# Replacements in a nanobody directed at a Streptomyces tetratricopeptide repeat protein

The surface covered by the binder was a largely helical face of a tetratricopeptide repeat protein from Streptomyces, where aromatic and leucine side chains lay among polar and charged ones. The binder was a nanobody of 126 residues.

Target sequence: MPLAERALRIDEAAYGPDDPYVSFDLVALATVHADLGDYATAVPLIARALRIREAHYPPDHLYIGYALLFKAQALHALNDPSAGEPARRGADILHRQLGRTHPKTEDAFALADRLRG

Starting binder sequence: QVQLQESGGGLVQAGGSLRLSCAASGNNLFFYTVGWYRQAPGKERELVASINALDITNYADSVKGRFTISRDNAKNTVYLQMNSLKPEDTAVYYCAASREVLTRDGVFVPTGPAYWGQGTQVTVSS

Here is the predicted structure of the unmutated complex.
């Protein structure tokens, strides 16, 4: 936890708060919170990372797809019914970028199905 | 938090086969590397096989060509198919999962502790 928070502060100072590198620090910090069960803290970190990535990458980029799937998982852990939309969008991105038979595309659709309940 | 449950262990004659299952609950394994480990009596626990979040697999030299790790997306389950079993494969087998993050270099790295199952006994008789 402290190392991930420090990395974020260092990269914000070095690159600015909206630089693409900061979005990776945000996802890393969100991942630590999610692993500890703190999904309420993880969701806003992922949302900020998505905003940065959508400003710097094409809208169907894999980094956006993976972050959407992570956001969906975190929302589902909070029993938030809005989890379905990011799960479906994330799975669609992986499908377009990796193809239907790619193991990770199959994993993404299985994740989306589980998050619908 | 992930809870893991192994199954499929048992007694088998040398040359036989077993399939171990590692079923996950509490969270799905999409963002996790899953590994099978084994511990024989008096030995240290050793990695047998792993499958990461990109489905890249890794095997200990002692099991290459005999064991196959795989993932079932719909069941949130990871398997270890063990063929051509030897008495030296006798051990308690554990699955473990660790959460990973995708770095800007395109590599998954672990970010937290591993979660462990309770283990399943595999005994290979000669």
């Amino acid at each position: 936890m402290p190392l991930a928070e420090r990395a974020l502060r260092i990269d914000e100072a070095a690159y600015g708060p909206d630089d693409p590198y900061v979005s990776f620090d945000l996802v890393a910090l969100a991942t630590v919170h999610a692993d500890l069960g703190d999904y309420a803290t993880a969701v806003p970190l992922i949302a900020r990372a998505l905003r940065i990535r959508e400003a710097h990458y094409p809208p169907d980029h894999l980094y956006i797809g993976y972050a959407l799937l992570f956001k969906a998982q975190a929302l589902h852990a909070l029993n938030d019914p809005s989890a379905g939309e990011p799960a479906r969008r994330g799975a669609d991105i992986l499908h377009r970028q990796l193809g239907r038979t790619h193991p990770k595309t199959e994993d993404a659709f299985a994740l989306a199905d589980r998050l619908r309940g | 938090q992930v809870q893991l449950q192994e199954s499929g262990g048992g007694l088998v004659q040398a040359g036989g086969s077993l399939r171990l299952s590692c079923a996950a609950s509490g969270n799905n394994l999409f963002f996790y590397t899953v590994g099978w480990y084994r511990q024989a009596p008096g030995k240290e626990r050793e990695l047998v096989a792993s499958i990461n979040a990109l489905d890249i697999t890794n095997y200990a030299d002692s099991v290459k060509g005999r064991f196959t790790i795989s993932r079932d997306n719909a069941k949130n389950t990871v398997y270890l198919q063990m063929n051509s079993l030897k008495p030296e494969d006798t051990a308690v087998y554990y699955c473990a999962a660790s959460r990973e993050v995708l770095t800007r270099d395109g590599v998954f790295v672990p970010t937290g502790p591993a979660y462990w199952g309770q283990g399943t006994q595999v005994t290979v008789s000669s």

All structures and binding changes were computed rather than measured, with each outcome reflecting how a predictive model judged that mutant's interface. Residues are numbered sequentially along each chain, without an antibody numbering scheme. Each mutant was made from the working design, meaning the best binder up to that point.

(1) The binder replacements were Phe30 to Ser in CDR1, and Arg99 to His and Val101 to Asn in CDR3. Phe30 had nestled among target Tyr66, Leu69, Lys104, Asp107, Ala108 and Leu111, Arg99 had hydrogen-bonded to target Gln73, and Val101 had touched target Val27. For predicted binding, the combination was harmful. No reliable pose emerged, but losing a large nonpolar ring plausibly contributed.

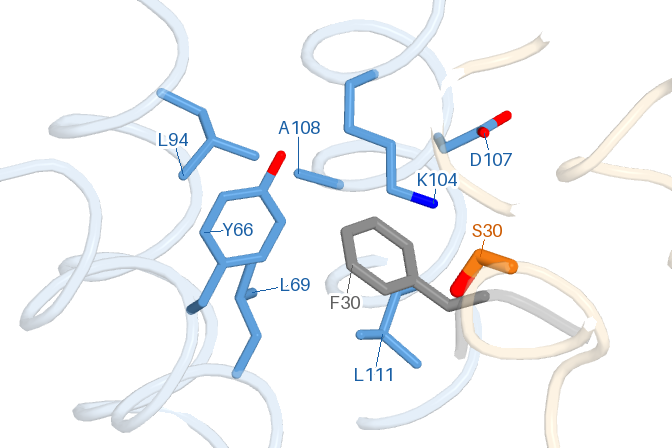
Phe30 to Ser is overlaid on the earlier pose, with the old side chain gray, the new one orange and target residues, including Tyr66, Leu69 and Leu111, blue. These views use one predicted model apiece and draw its polar contacts as dashes; the description keeps to bonds found in a majority of the models.

(2) Asn28 to Ser (CDR1) was combined with Asp55 to Gly (CDR2) and Ala114 to Gln (CDR3). Asn28 had contacted target Gln73 and Leu111, Asp55 had touched target Pro103, and Ala114 had no steady partner. Introduced together, the replacements compromised predicted affinity. The binder's placement was uncertain, leaving the loss unexplained.

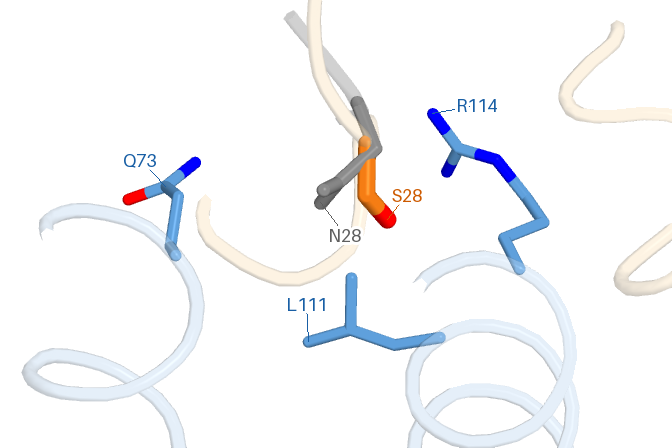
Asn28 to Ser is shown with target Gln73, Leu111 and Arg114.

(3) Asn28 to Ser was next paired with Thr33 to Ser, also in CDR1. Only Asn28 had engaged the target, at Gln73 and Leu111. The pair strengthened modelled binding and was carried forward. Ser28 hydrogen-bonded to target Arg114 and binder Phe31 reached target Leu111, although binder Val101 left target Val27. Smaller side chains may have let the loop settle differently.

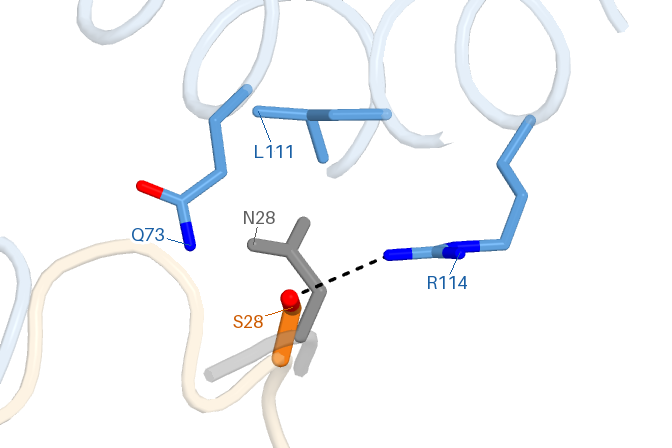
Asn28 to Ser is drawn beside target Gln73, Leu111 and Arg114.

(4) This mutant carried Phe30 to Asp, Ala53 to Tyr and Val101 to Ser. Phe30 had occupied the target's Leu69 and Leu111 patch, the Ala53 backbone in CDR2 had bonded to target Lys104, and Val101 had touched target Thr31. The predicted verdict was strongly unfavorable. No dependable pose resulted, though burying a carboxylate near target Asp107 would probably be costly.

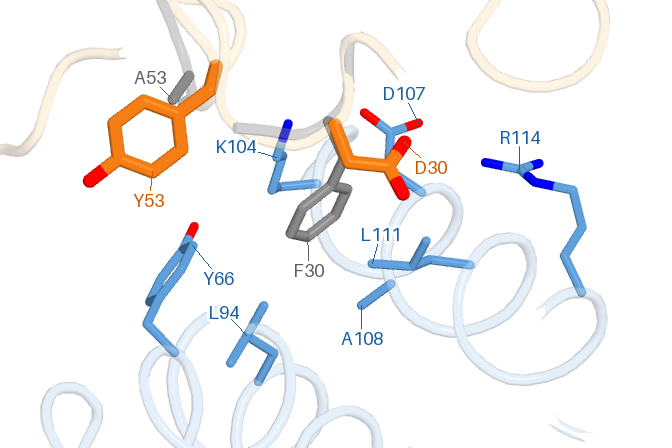
Phe30 to Asp and Ala53 to Tyr are overlaid on the earlier pose near target Tyr66, Lys104 and Asp107.

(5) Asn52 to Thr in CDR2 and Val107 to Trp in CDR3 changed binder residues that had no steady target contact. Predicted affinity was classed as compromised. The complex could not be modelled with confidence, and the earlier contacts offered no explanation.

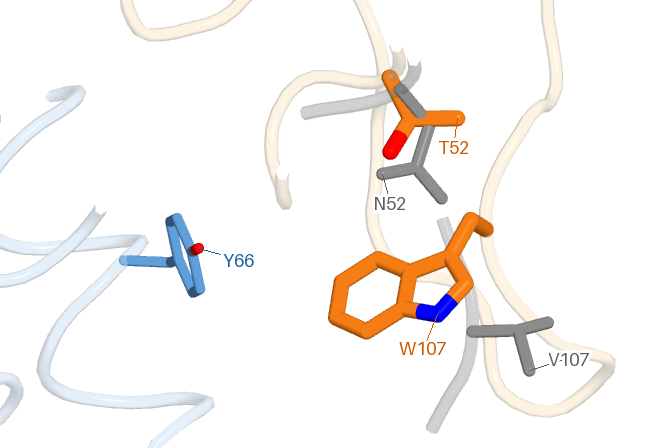
Val107 to Trp and Asn52 to Thr are shown with target Tyr66.

(6) Asp55 to Ile accompanied Leu102 to Trp and Arg104 to Lys, both in CDR3. Asp55 had lain near target Asp107, Leu102 against target Tyr63 and Tyr66, and Arg104 against target Tyr21 and Phe24. The set was expected to weaken binding greatly. Its pose was unresolved, but tryptophan may have crowded the tyrosines, and lysine lacks the flat guanidinium group that suits aromatic neighbors.

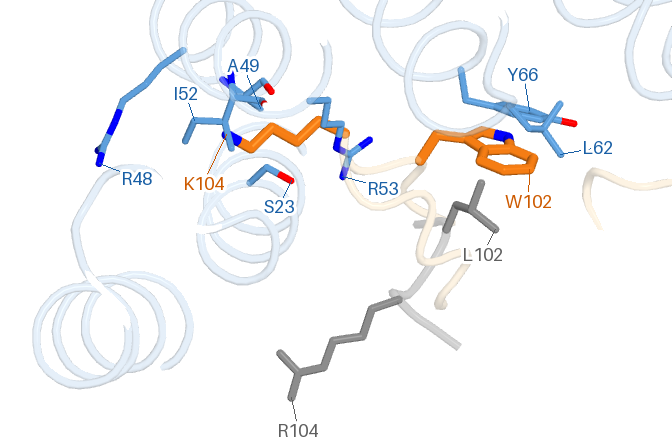
Arg104 to Lys and Leu102 to Trp are overlaid on the earlier pose, with target residues including Ser23, Leu62 and Tyr66.

(7) Asn27 to Val, Phe30 to Leu and Arg104 to Leu were made together. Asn27 in CDR1 had hydrogen-bonded to target Tyr39 and Gln73, Phe30 had covered the target's leucine patch, and Arg104 had rested on target Tyr21 and Phe24. For computed binding, this was very harmful. No trustworthy pose was available, but valine cannot form side-chain hydrogen bonds, and both leucines may have offered too little surface.

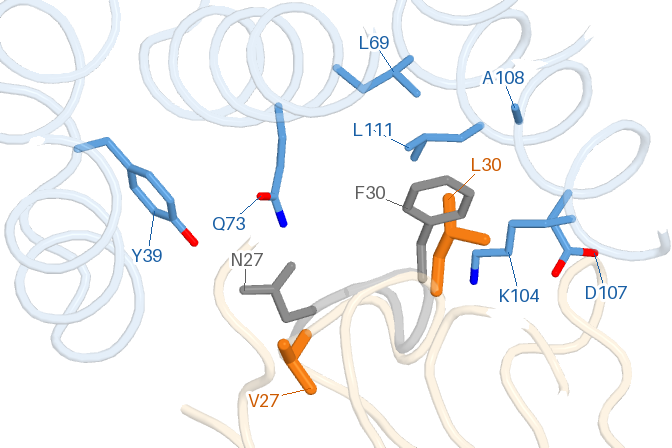
Phe30 to Leu and Asn27 to Val are overlaid on the earlier pose near target Tyr39, Leu69 and Gln73.

(8) The replacements were Phe31 to Tyr, Tyr32 to Asn and Thr103 to Trp. Phe31 had pressed against target Leu69, Phe70, Gln73 and Leu111, Tyr32 had hydrogen-bonded to target Asp35, and Thr103 had grazed target Phe24 and Tyr63. In the binder, they gave a severely compromised predicted affinity. Placement was uncertain, though an added hydroxyl may have suited the largely nonpolar surroundings of Phe31 poorly.

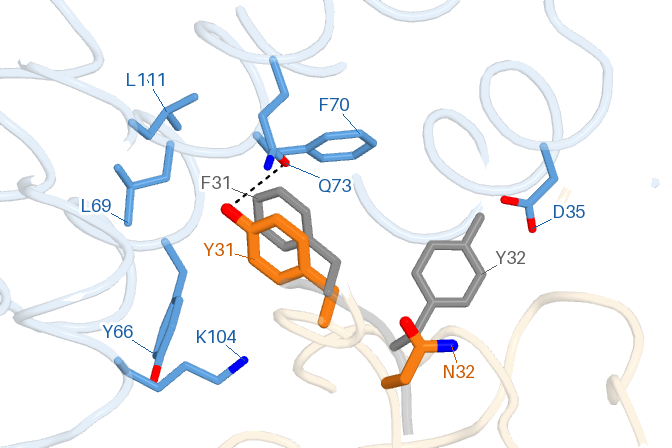
Phe31 to Tyr and Tyr32 to Asn are shown with target Asp35, Leu69 and Phe70.

(9) Ala53 to Phe came with Ile56 to Asp and Pro113 to Lys. Ala53 had offered only a backbone hydrogen bond to target Lys104, Ile56 had no steady partner, and Pro113 had brushed target Asp35. The trio strengthened predicted binding and entered the working design. Phe53 kept the backbone bond and lay against target Tyr66 and Lys104, while binder Phe30 left Tyr66 and binder Arg104 gained a salt bridge to target Asp11. The added ring and charge pair probably helped, although no replacement was tested alone.

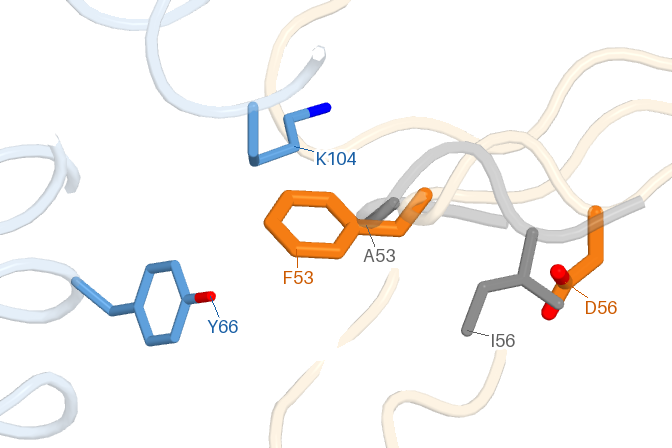
Ala53 to Phe and Ile56 to Asp are shown with target Tyr66 and Lys104.

(10) Asp55 to Gly, Ser98 to Thr and Ala114 to Gln were combined. Only Asp55 had touched the target, at Pro103. The computed verdict was favorable, and all three were kept. None of the new residues made steady contact, so the cause was unclear. Every replacement from mutant 2 had now been adopted, suggesting that their effects depended on the surrounding sequence.

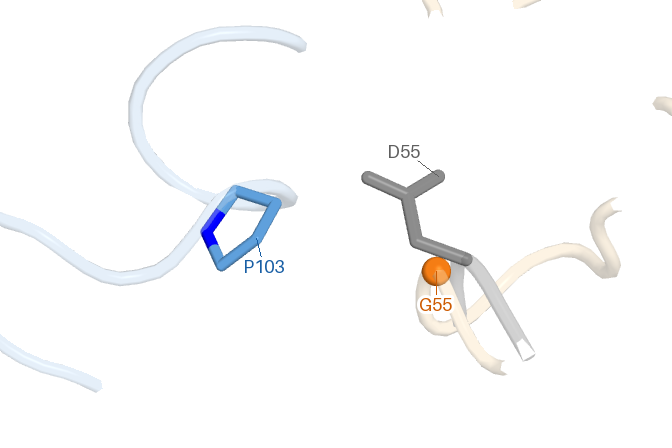
Asp55 to Gly is shown with target Pro103.

(11) This mutant carried Asn27 to Thr, Ser28 to Ile and Phe53 to Leu. Asn27 had bonded to target Tyr39 and Gln73, Ser28 had made only glancing contacts, and Phe53 had covered target Tyr66 and Lys104. Modelled affinity fell into the compromised class. Ile28 gained packing against target Gln73, Leu111 and Leu115, but Thr27 lost target Tyr39 and Leu53 lost target Tyr66. Together with the broken salt bridge to target Asp11, these losses may have outweighed the gain.

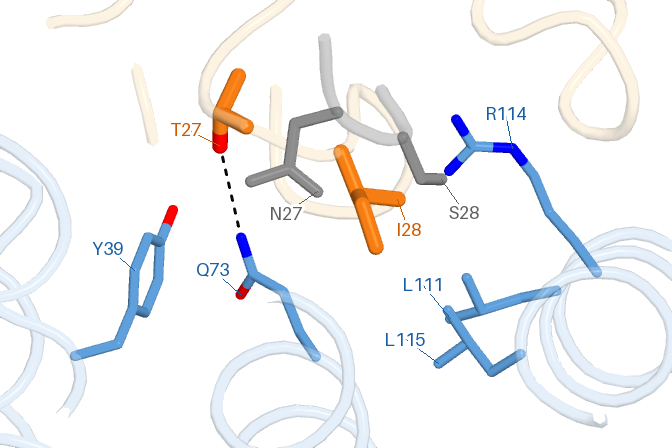
Ser28 to Ile and Asn27 to Thr are shown with target Tyr39, Gln73, Leu111 and Leu115.

(12) Tyr32 to Phe removed a hydroxyl from a CDR1 residue that by then had no steady target contact. It was expected to strengthen binding and was retained. Phe32 also lacked a steady partner, so the benefit was probably indirect. Binder Phe31 reached target Tyr66, binder Lys113 settled against target Asp35, and binder Arg99 traded target Phe70 and Gln73 for a salt bridge to that aspartate.

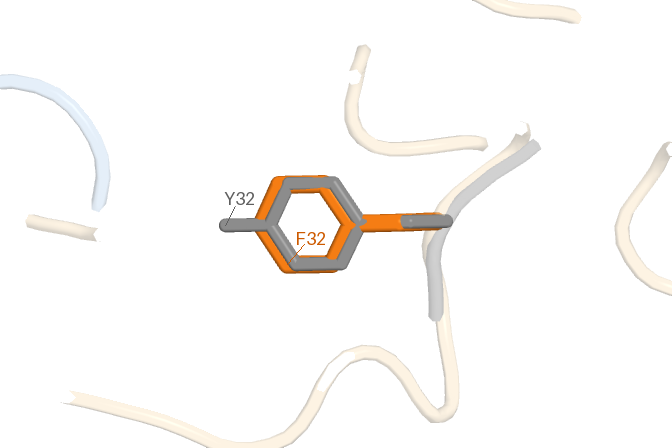
Tyr32 to Phe is shown with no target residue close enough to draw.

(13) Phe30 to Ile, Phe53 to Ile and Arg104 to Ser were made together. Phe30 had covered the target's leucine patch, Phe53 had met target Tyr66 and Lys104, and Arg104 had formed salt bridges with target Asp11 and Asp25. For predicted binding, the set was highly detrimental. Ile30 missed target Leu111, Ile53 only skimmed target Lys104, and Ser104 kept its aromatic neighbors without the salt bridges. Thinner contact in all three loops likely explained the decline.

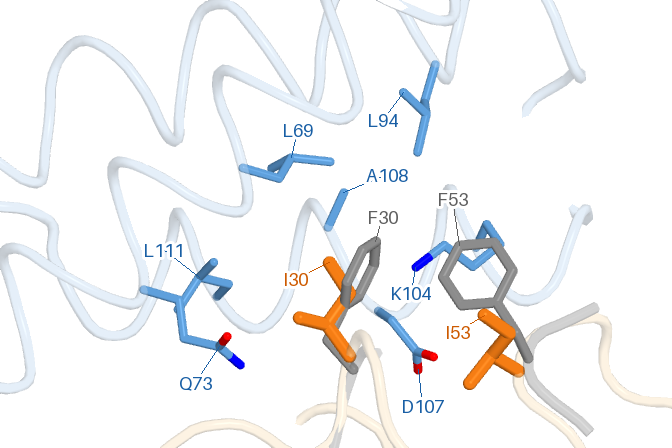
Phe30 to Ile and Phe53 to Ile are shown with target Leu69, Lys104 and Leu111.

(14) Phe31 to Met accompanied Asn52 to Ser and Gly112 to Ser. Phe31 had touched target Tyr66, Leu69, Phe70 and Gln73, Asn52 had no steady partner, and Gly112 had grazed target Asp35. Once introduced, the three gave improved predicted affinity and were carried forward. Met31 kept all those partners but Gln73. Binder Gln1 and Asn27 gained hydrogen bonds to the target backbone at Ala34 and Gln73, respectively, while Asn27 released target Tyr39 and binder Phe30 released target Lys104. Flexible methionine may have permitted this shift, but its contribution was not isolated.

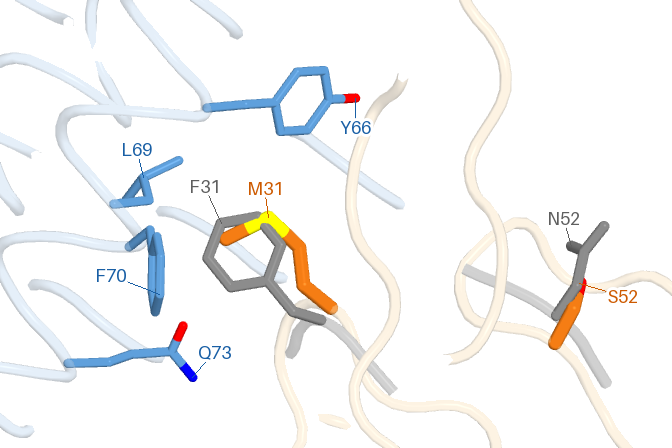
Phe31 to Met and Asn52 to Ser are shown with target Tyr66, Leu69, Phe70 and Gln73.

(15) Tyr115 to Leu changed a CDR3 residue that had hydrogen-bonded to target Asp35. It left modelled binding essentially unchanged and was not adopted. Leu115 made no steady contact, but binder Lys113 gained a hydrogen bond to the backbone of that aspartate, which perhaps compensated.

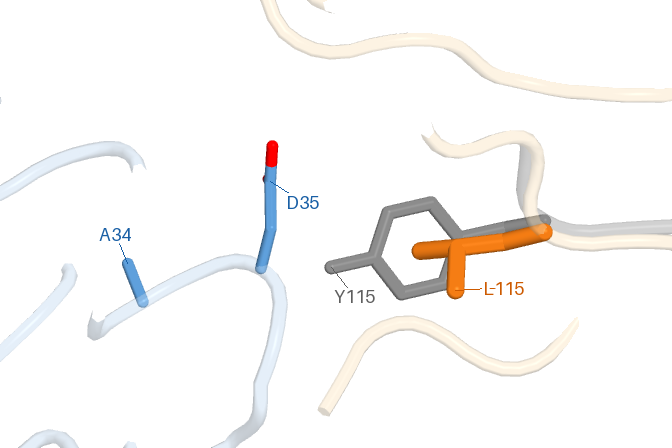
Tyr115 to Leu is shown with target Ala34 and Asp35.

(16) The replacements were Gly26 to Pro, Leu102 to Ile and Arg104 to Ser. Gly26 had brushed target His76, Leu102 had lain against target Tyr63 and Tyr66, and Arg104 had paired with target Asp11 and Asp25. The predicted verdict was strongly unfavorable. No reliable pose was found, but losing the positive charge was a plausible cause, as was proline constraining CDR1.

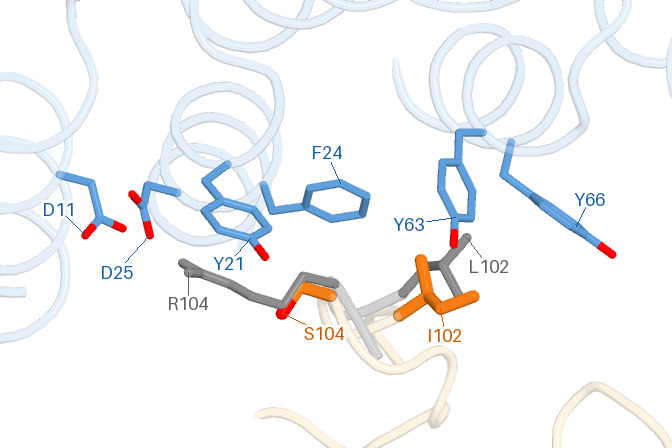
Arg104 to Ser and Leu102 to Ile are overlaid on the earlier pose near target Asp11, Asp25, Tyr63 and Tyr66.

(17) Arg99 to Leu, Lys113 to Asp and Tyr115 to Thr altered three CDR3 residues that had met target Asp35 through a salt bridge, packing and a hydrogen bond, respectively. Computed affinity was classed as severely compromised. The pose was uncertain, but removing two positive charges and adding a negative one probably made the loop a poor match for that aspartate.

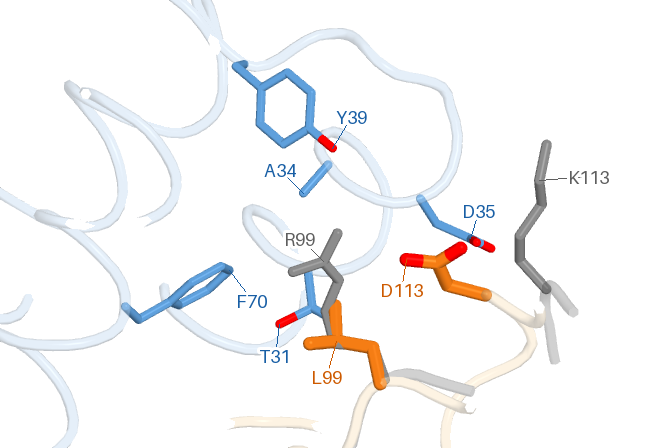
Arg99 to Leu and Lys113 to Asp are shown with target Thr31, Asp35 and Tyr39.

(18) Ser28 to Asp was paired with Phe30 to Met. Both old residues had made backbone hydrogen bonds to target Gln73, and Phe30 had lain among target Tyr66, Leu69, Asp107, Ala108 and Leu111. The pair was expected to weaken binding greatly. Asp28 formed a salt bridge with target Arg114, but Met30 lost target Tyr66, Gln73 and Leu111. The new charge pair apparently could not make up for the missing ring.

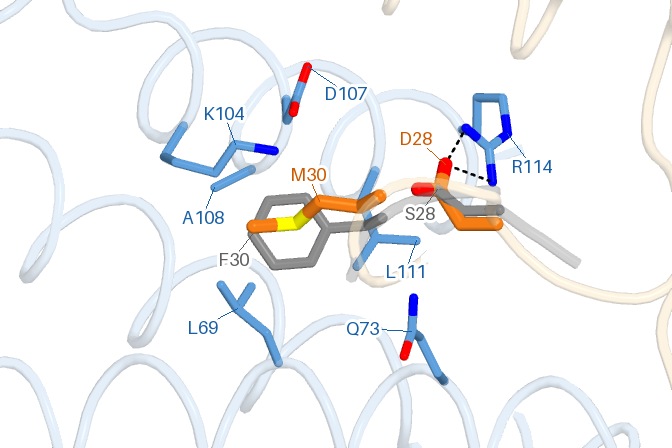
Phe30 to Met and Ser28 to Asp are shown with target Leu69, Gln73, Leu111 and Arg114.

The best design overall was mutant 14, which also carried the replacements from mutants 3, 9, 10 and 12. It was predicted to bind far better than the starting nanobody, and its interface was modelled with confidence.

Final binder sequence: QVQLQESGGGLVQAGGSLRLSCAASGNSLFMFSVGWYRQAPGKERELVASISFLGDTNYADSVKGRFTISRDNAKNTVYLQMNSLKPEDTAVYYCAATREVLTRDGVFVPTSKQYWGQGTQVTVSS

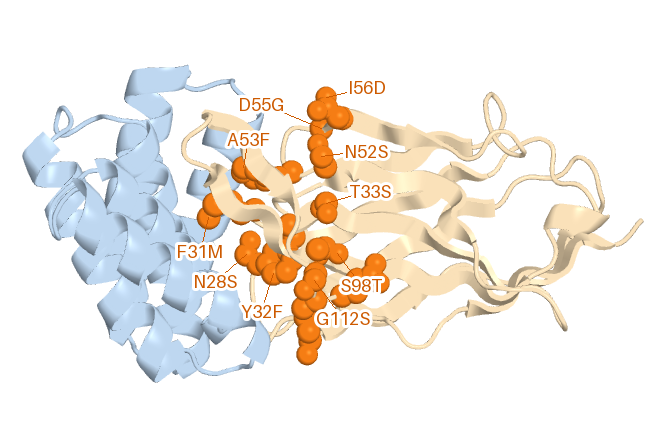
The final complex is shown with the target pale blue, the binder pale orange and side chains that differ from the start as orange spheres.

Against this target, the predictions favored nonpolar coverage of the patch formed by its Tyr66, Leu69, Phe70 and Leu111. The binder supplied this with aromatic rings at positions 30 and 53, methionine or phenylalanine at 31, and leucine at 102. Around the patch, the predictions favored positive side chains facing target aspartates: binder Arg104 at Asp11 and Asp25, and binder Arg99 and Lys113 at Asp35. Binder Asn27 and Ser28 provided compact polar partners for target Gln73. Single replacements showed a preference for phenylalanine over tyrosine at binder position 32, and little difference between tyrosine and leucine at 115.

The predictions argued against exchanging binder Phe30 or Phe53 for aliphatic residues, making position 30 polar, replacing binder Arg99 or Arg104, or placing an acidic residue beside target Asp35. Each of these cautions was inferred from mutants with several replacements, so the cost of any one change remained uncertain.